# Fitting a nanobody to a helical face of enzyme IIA

A helical surface that mixes leucine and methionine with histidine and charged residues poses two problems at once. A binder must cover the hydrocarbon closely, yet leave each polar group with a partner or access to water. Here that surface belongs to the lichenan-specific phosphotransferase enzyme IIA component, and the binder is a nanobody.

Target sequence: MEEIININEVAMEVILHAGDGRMKIDEALEKMAIFDFEYADKLLKEAKQEILQAHNAQTKVIQAQVSGEQFEYSLLFVHAQDTVMTITTELRMVQKMEPIFKALYQRSKGE

Starting nanobody: DVQLVESGGGLVQPGGSLRLSCAASGRDFSINLMGWFRQAPGKEREFIGAIFWSDGIIYYALSEKGRFTISRDNSKNTLYLQMNSLRPEDTAVYYCAAEVEILDYGSLYVYWGQGTLVTVSS

This is the structural model for those sequences.
């Protein structure tokens, strides 16, 4: 018996995982603001795992299409794709900025 | 912060009906998307359906059931799930979830309610 992929179920799975990732990114920034970079790094790792889960859900649709399954257009799924891509960008930006924050903190400690 | 509170669950006989509510409250937020989920004991969480708040367009995961209808009251920030012709296999904890814009940040966040138990039994 073939498993039936419901695109709206996939879309919600993507949205939920991406949203959880965003919350961890925001919490990581809060920890950076009090110079807790070790805990911030833990939270960013967790955010990356949530984003990977969102991408894995999208992959289910791609794999079904490769196997010949067709899906109706879904604005919910379009929103899901926009959401995960936006949050992926947020993670990458925070990861790029973190070394800058660490360097500034180290200089302030050296006084 | 935004809080979601589900209500309306309880014990009902097979063939009966229940209407679940999920009220969103908080400061300086707007709802983008709200939806219903359920989780039966020992099973994975199951998506029921969701509604885009701005235009009211509804997306169902289980359209073949035909027994569940999603609606909202925009003025009360409240999502509803009307469940008819209930069966024992509908027994589960029912959750709402919302994707909400927090106006101070301009970002979308996901919030969950604590759930409300629906038991369908003779």
């Amino acid at each position: 018996m073939e498993e039936i992929i419901n695109i709206n179920e996939v879309a919600m799975e993507v949205i939920l995982h991406a949203g959880d990732g965003r919350m961890k990114i925001d919490e990581a920034l809060e920890k950076m603001a009090i110079f807790d970079f070790e805990y911030a790094d833990k939270l960013l790792k967790e955010a990356k795992q949530e984003i990977l889960q969102a991408h894995n859900a999208q992959t289910k649709v791609i794999q079904a299409q490769v196997s010949g399954e067709q899906f109706e257009y879904s604005l919910l799924f379009v929103h899901a794709q926009d959401t995960v891509m936006t949050i992926t960008t947020e993670l990458r930006m925070v990861q790029k900025m973190e070394p800058i924050f660490k360097a500034l903190y180290q200089r302030s400690k050296g006084e | 912060d935004v809080q979601l509170v589900e209500s309306g669950g309880g014990l009902v006989q097979p063939g009966g009906s229940l209407r679940l509510s999920c009220a969103a409250s908080g400061r300086d937020f707007s709802i983008n998307l709200m939806g219903w989920f359920r989780q039966a004991p020992g099973k994975e969480r199951e998506f029921i359906g969701a509604i885009f708040w701005s235009d009211g367009i509804i997306y169902y995961a289980l359209s073949e059931k035909g027994r569940f209808t999603i609606s909202r009251d925009n003025s009360k920030n409240t999502l509803y799930l009307q469940m008819n012709s209930l069966r024992p296999e509908d027994t589960a904890v029912y959750y709402c979830a919302a994707e909400v814009e927090i106006l101070d940040y301009g970002s979308l966040y996901v919030y969950w309610g604590q759930g409300t138990l629906v038991t369908v039994s003779s």

All structures and effects on binding are computed, not measured. Numbering runs sequentially along each chain and follows no antibody scheme. Each design is made from, and compared with, the best so far, called the reference.

Initially, the nanobody's framework residues F37, F47 and W112 together cover target M12 and L16. Its CDR1 and CDR2 loops meet target L75, L76 and H79, while CDR3 reaches from target H79 to D26.

## E99→Y/L108→W

With E99→Y/L108→W, predicted binding is much weaker. In the reference, binder E99 hydrogen-bonds to target H79, and binder L108 makes a backbone hydrogen bond with target R22. Losing the carboxylate or adding bulky rings could disrupt this region, but the design cannot be placed reliably enough to tell.

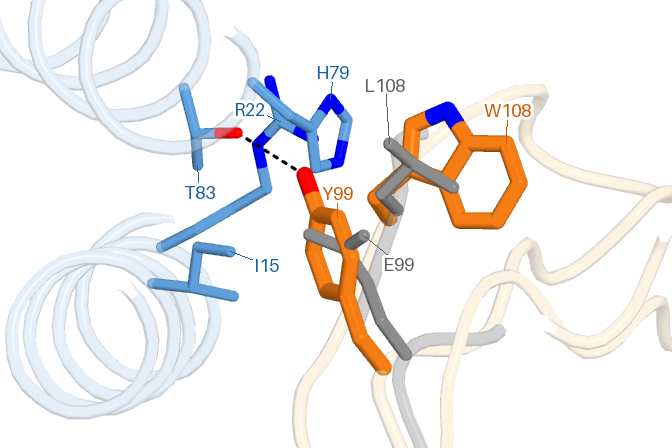
E99→Y/L108→W, with old side chains in gray, new ones in orange, and target I15, R22, H79 and T83 in blue. Dashes in these pictures mark polar contacts in a single prediction; some don't hold up in repeat predictions, and the text doesn't count them.

## Y59→N/E99→I

The Y59→N/E99→I design is predicted to bind far worse, and its position on the target is uncertain. Asparagine offers less surface than the ring that lay against target N8 and L76, and an isoleucine side chain cannot hydrogen-bond to target H79. Either loss may contribute.

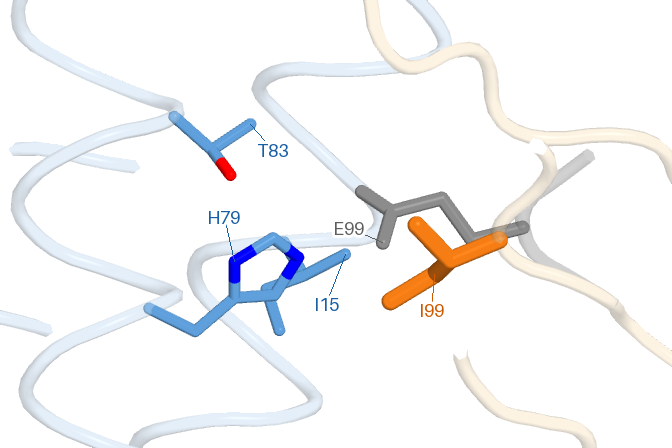
E99→I beside target I15, H79 and T83.

## L33→W/Y59→F/Y111→L

Together, L33→W/Y59→F/Y111→L are predicted to be harmful. Binder L33 sits against target M12 and L76, where tryptophan may be too large. The other edits remove a hydroxyl and replace the ring touching target M23. No dependable complex emerges to separate these effects.

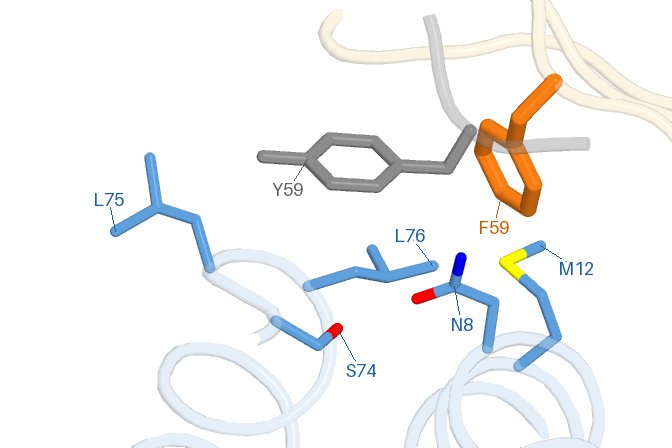
Y59→F near target N8, L75 and L76.

## A50→V/Y59→L/Y111→K

Predicted binding is weaker for A50→V/Y59→L/Y111→K. Binder A50 only grazes target M12, and valine adds branching there while two contacting tyrosines disappear. Poorer packing is plausible, although the new contacts are unresolved.

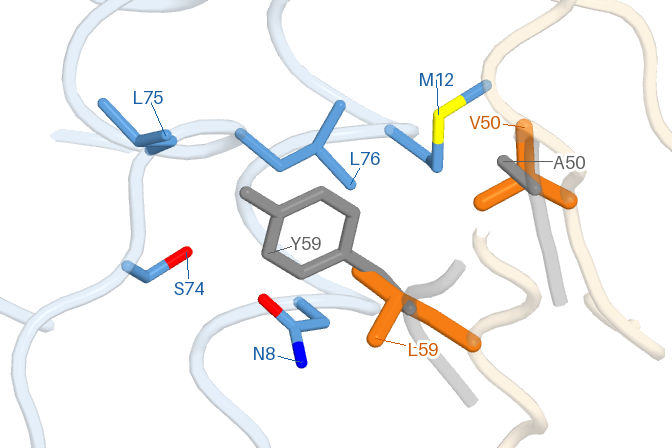
Y59→L/A50→V with target N8, M12 and L76.

## D55→T/S107→G/V110→A

D55→T/S107→G/V110→A is predicted to be harmless, but brings no advantage and is not kept. Binder A110 retains valine's contact with target G19 and adds L16, while binder L33 and E99 now reach target I15. Binder G107 brushes target R22, and position 55 stays out of steady contact. Extra contacts need not improve the prediction.

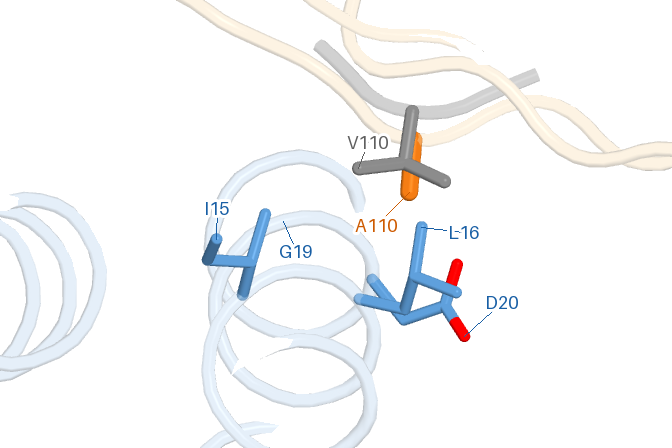
V110→A among target I15, L16, G19 and D20.

## A50→E/L108→F/Y109→M

A50→E/L108→F/Y109→M makes predicted binding much weaker, leaving no trustworthy pose. Glutamate may bury a charge beside target M12, which is costly without a partner. Methionine also gives up the hydrogen bond from binder Y109 to target D26, along with the ring lying against target R22 and M23.

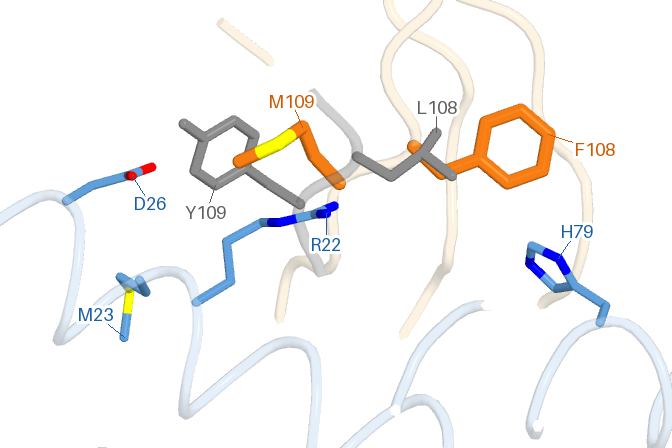
Y109→M/L108→F near target R22, M23 and D26.

## S107→T/Y111→H

Predicted binding is essentially unchanged by S107→T/Y111→H, so the reference stands. Binder T107 gains packing against target R22, while binder H111 loses tyrosine's contact with target M23. Either the effects cancel or neither contact matters much.

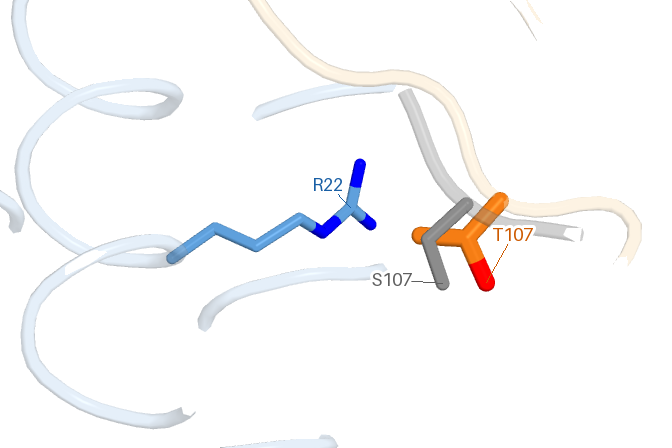
S107→T beside target R22.

## L33→Y/L108→T/Y111→F

The combination L33→Y/L108→T/Y111→F is predicted to be very harmful. An aromatic ring again replaces the leucine against target M12 and L76, suggesting crowding. However, β-branched threonine might also disturb the backbone bond with target R22, and the modelled complex is too uncertain to decide.

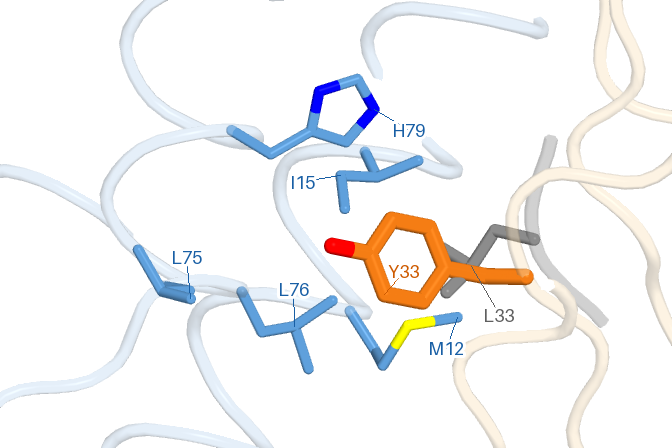
L33→Y among target M12, I15, L76 and H79.

## Y105→R/G106→N/L108→Q

With Y105→R/G106→N/L108→Q, the nanobody is predicted to bind better, and this design becomes the reference. Binder Y105 had no steady contact, whereas arginine's long, positive side chain forms a salt bridge with target E30. Binder Q108 preserves the backbone bond with target R22, and N106 finds no lasting partner. The salt bridge is the likeliest explanation, though it is not tested alone.

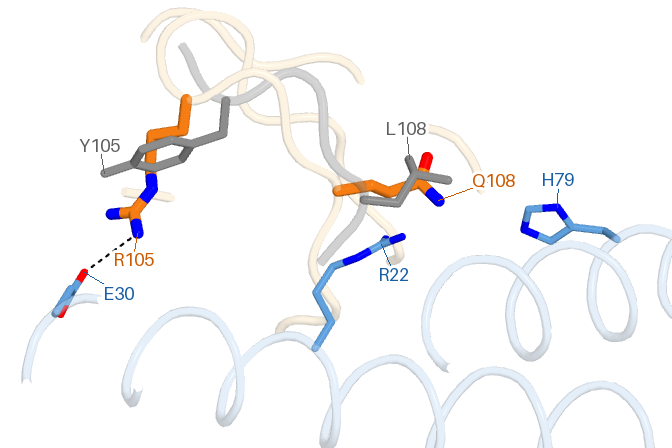
L108→Q/Y105→R with target R22, E30 and H79.

## A97→L/E99→I/Y109→V

Against the new reference, A97→L/E99→I/Y109→V is predicted to bind far worse, with no clear placement. Hydrocarbon replaces the side chains that hydrogen-bond to target H79 and D26. Leucine may also crowd target L16, which the smaller alanine just touches.

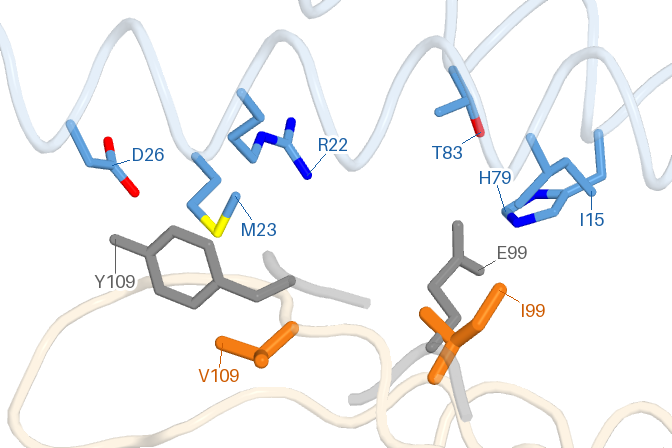
Y109→V/E99→I near target R22, M23, D26 and H79.

## F52→L/Y59→L

Predicted binding is weaker after F52→L/Y59→L. Binder F52 covered target L75, L76 and H79, but leucine merely skims L76. Binder L59 keeps target N8 and loses L76, as the unedited binder L33 also loses L76. New contacts elsewhere, including a salt bridge from binder R105 to target D26, do not compensate. Broad rings appear to cover this patch better than leucines do.

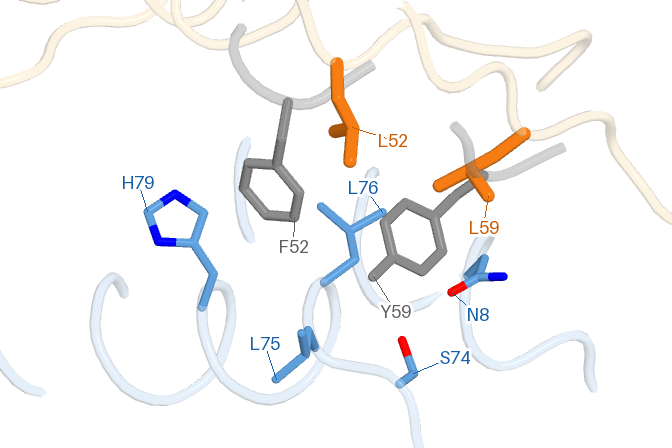
Y59→L/F52→L against target N8, L75, L76 and H79.

## N32→P/V110→I

N32→P/V110→I is predicted to be helpful, and both edits enter the reference. Isoleucine extends valine by one carbon and touches target L16 as well as G19. Proline gives up a hydrogen bond to target H79 but may stiffen CDR1. Binder Y59 also gains packing with target S74 and a hydrogen bond to the backbone of target L75. The benefit could come from either edit.

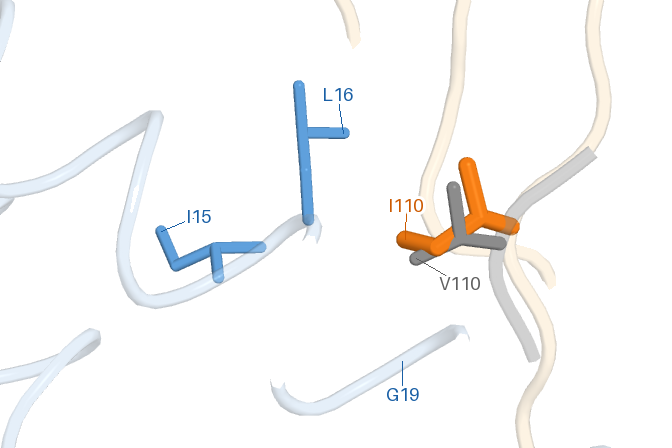
V110→I beside target I15, L16 and G19.

## F52→E/Q108→W/Y109→V

For F52→E/Q108→W/Y109→V, predicted binding is far weaker and the arrangement doubtful. A carboxylate probably suits target L75 and L76 poorly. The design also adds bulk near target R22 and removes tyrosine's hydrogen bond to target D26.

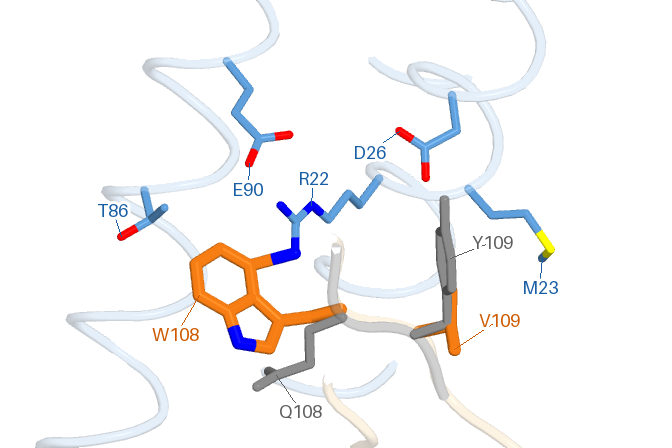
Y109→V/Q108→W near target R22, M23 and D26.

## L33→M/A50→M/F52→V

The L33→M/A50→M/F52→V design is predicted to bind much worse and finds no convincing fit. All three positions remain nonpolar, so shape is the likely problem. Valine lacks the ring that spans target L75, L76 and H79, and methionine at binder position 50 needs more room beside target M12.

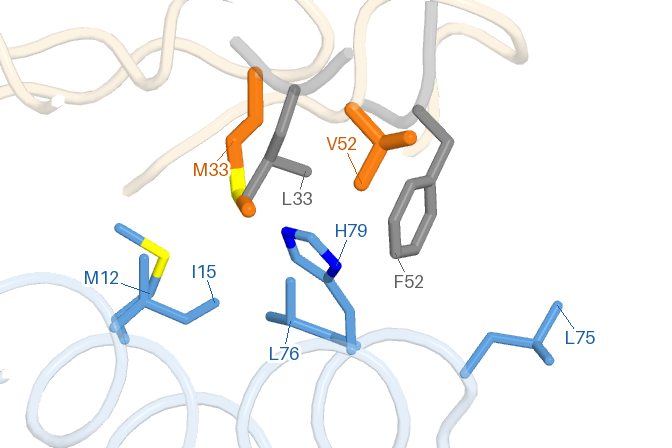
L33→M/F52→V among target M12, L75, L76 and H79.

## A50→L/Y59→H/S107→M

A50→L/Y59→H/S107→M is predicted to be strongly harmful. Leucine adds bulk near target M12, histidine may fall short of the target L75 backbone, and methionine removes the hydrogen bond that binder S107 now makes to target D26. Without a reliable new pose, these explanations rest on the reference alone.

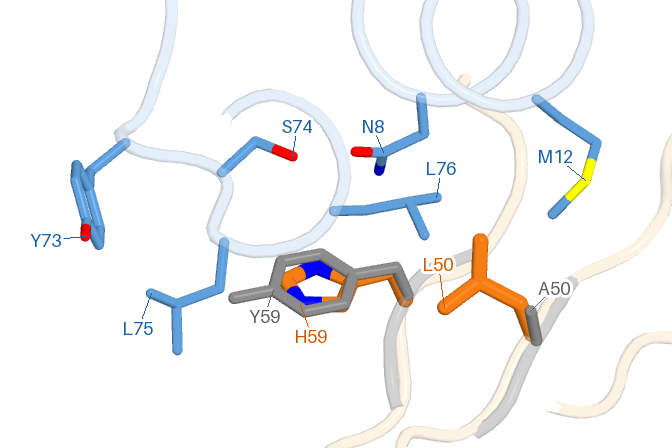
Y59→H/A50→L, laid onto the reference pose, with target N8, M12, L75 and L76.

## E99→D/I110→L

E99→D/I110→L leaves predicted binding much weaker, although both edits are conservative. Aspartate keeps the charge but is one carbon shorter and may miss target H79. Leucine moves the branch point beside target L16 and G19. The new geometry is uncertain, but every design replacing binder E99 fares badly, which points toward that position.

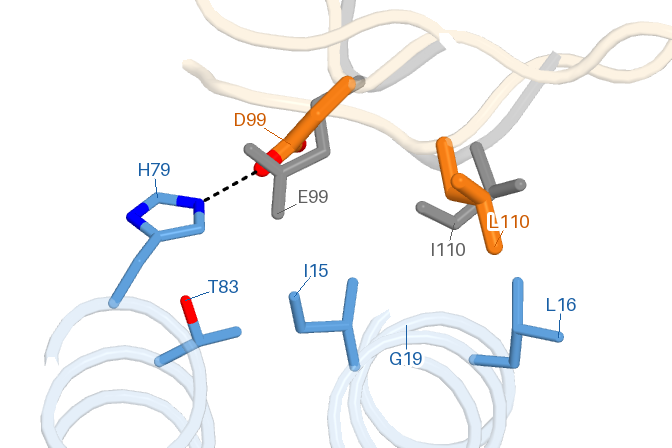
I110→L/E99→D near target I15, L16, G19 and H79.

## I57→S/Y109→R/I110→F

I57→S/Y109→R/I110→F is predicted to bind about as well as the reference and is not adopted. Binder R109 loses tyrosine's contacts with target R22, M23 and D26, and binder S107 loses its bond to D26. Binder F110 keeps target L16 and trades G19 for I15, while position 57 still grazes target L75. The new ring may offset the losses, or those contacts may be dispensable.

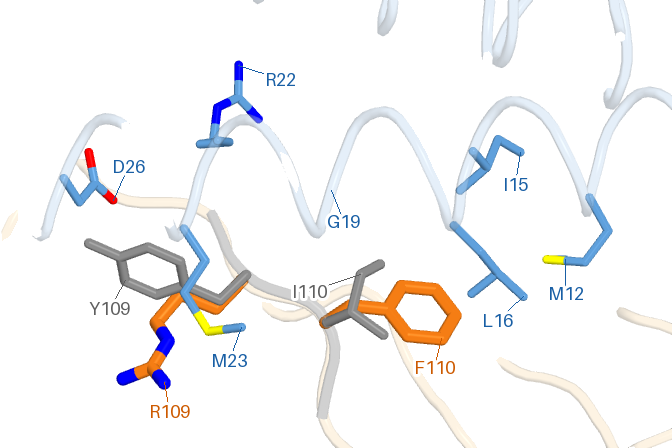
I110→F/Y109→R with target I15, L16, G19, R22, M23 and D26.

## D55→G/I57→E/I102→R

Predicted binding is stronger with D55→G/I57→E/I102→R, and all three edits are kept. Binder positions 55 and 102 lack steady target contacts before and after, and position 57 still only brushes target L75. The contacts do not explain this gain.

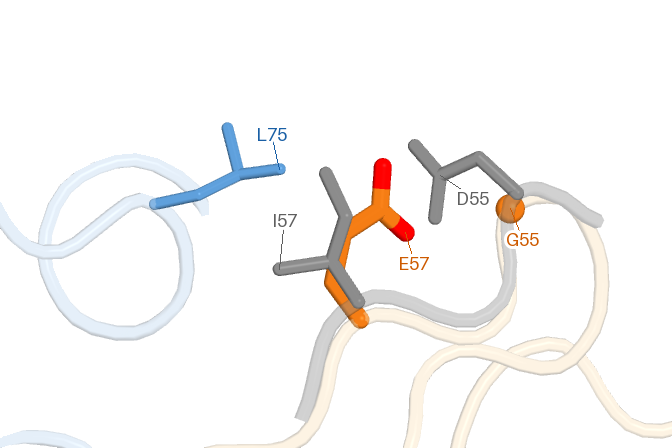
I57→E/D55→G near target L75.

## What the target wants from a binder

The best design carries N32→P/D55→G/I57→E/I102→R/Y105→R/G106→N/L108→Q/V110→I. It is predicted to bind far better than the start, and its interface is modelled with confidence.

Final nanobody: DVQLVESGGGLVQPGGSLRLSCAASGRDFSIPLMGWFRQAPGKEREFIGAIFWSGGEIYYALSEKGRFTISRDNSKNTLYLQMNSLRPEDTAVYYCAAEVERLDRNSQYIYWGQGTLVTVSS

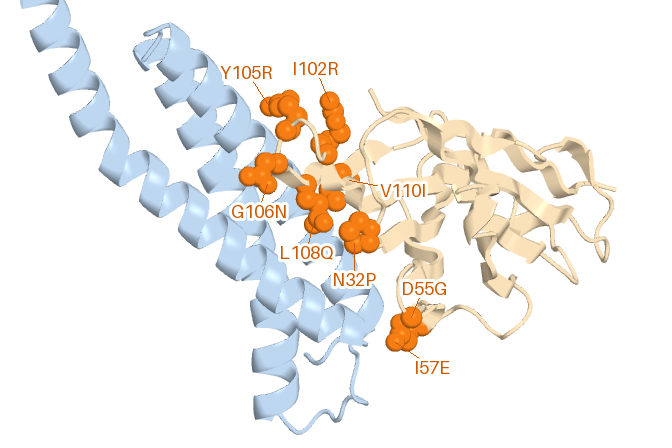
The final complex, with the target in pale blue, the binder in pale orange and side chains that differ from the start as orange spheres.

Because edits always come in groups, preferences at single positions are inferences. The predictions favor a closely fitted nonpolar core: binder L33 and the aromatic F52 and Y59 around target L76, with a small A50 beside target M12. Framework F37, F47 and W112 cover target M12 and L16 but are never varied. Binder I110 suits target L16 and G19, although designs with alanine or phenylalanine there are tolerated.

Among polar contacts, the predictions favor a full-length glutamate at binder position 99 for target H79, arginine at 105 for target E30, and an intact backbone bond between position 108 and target R22. Binder positions 107, 109 and 111 each accept at least one substitution. The predictions argue against replacing binder E99, enlarging L33 or A50, or giving up the rings at 52 and 59.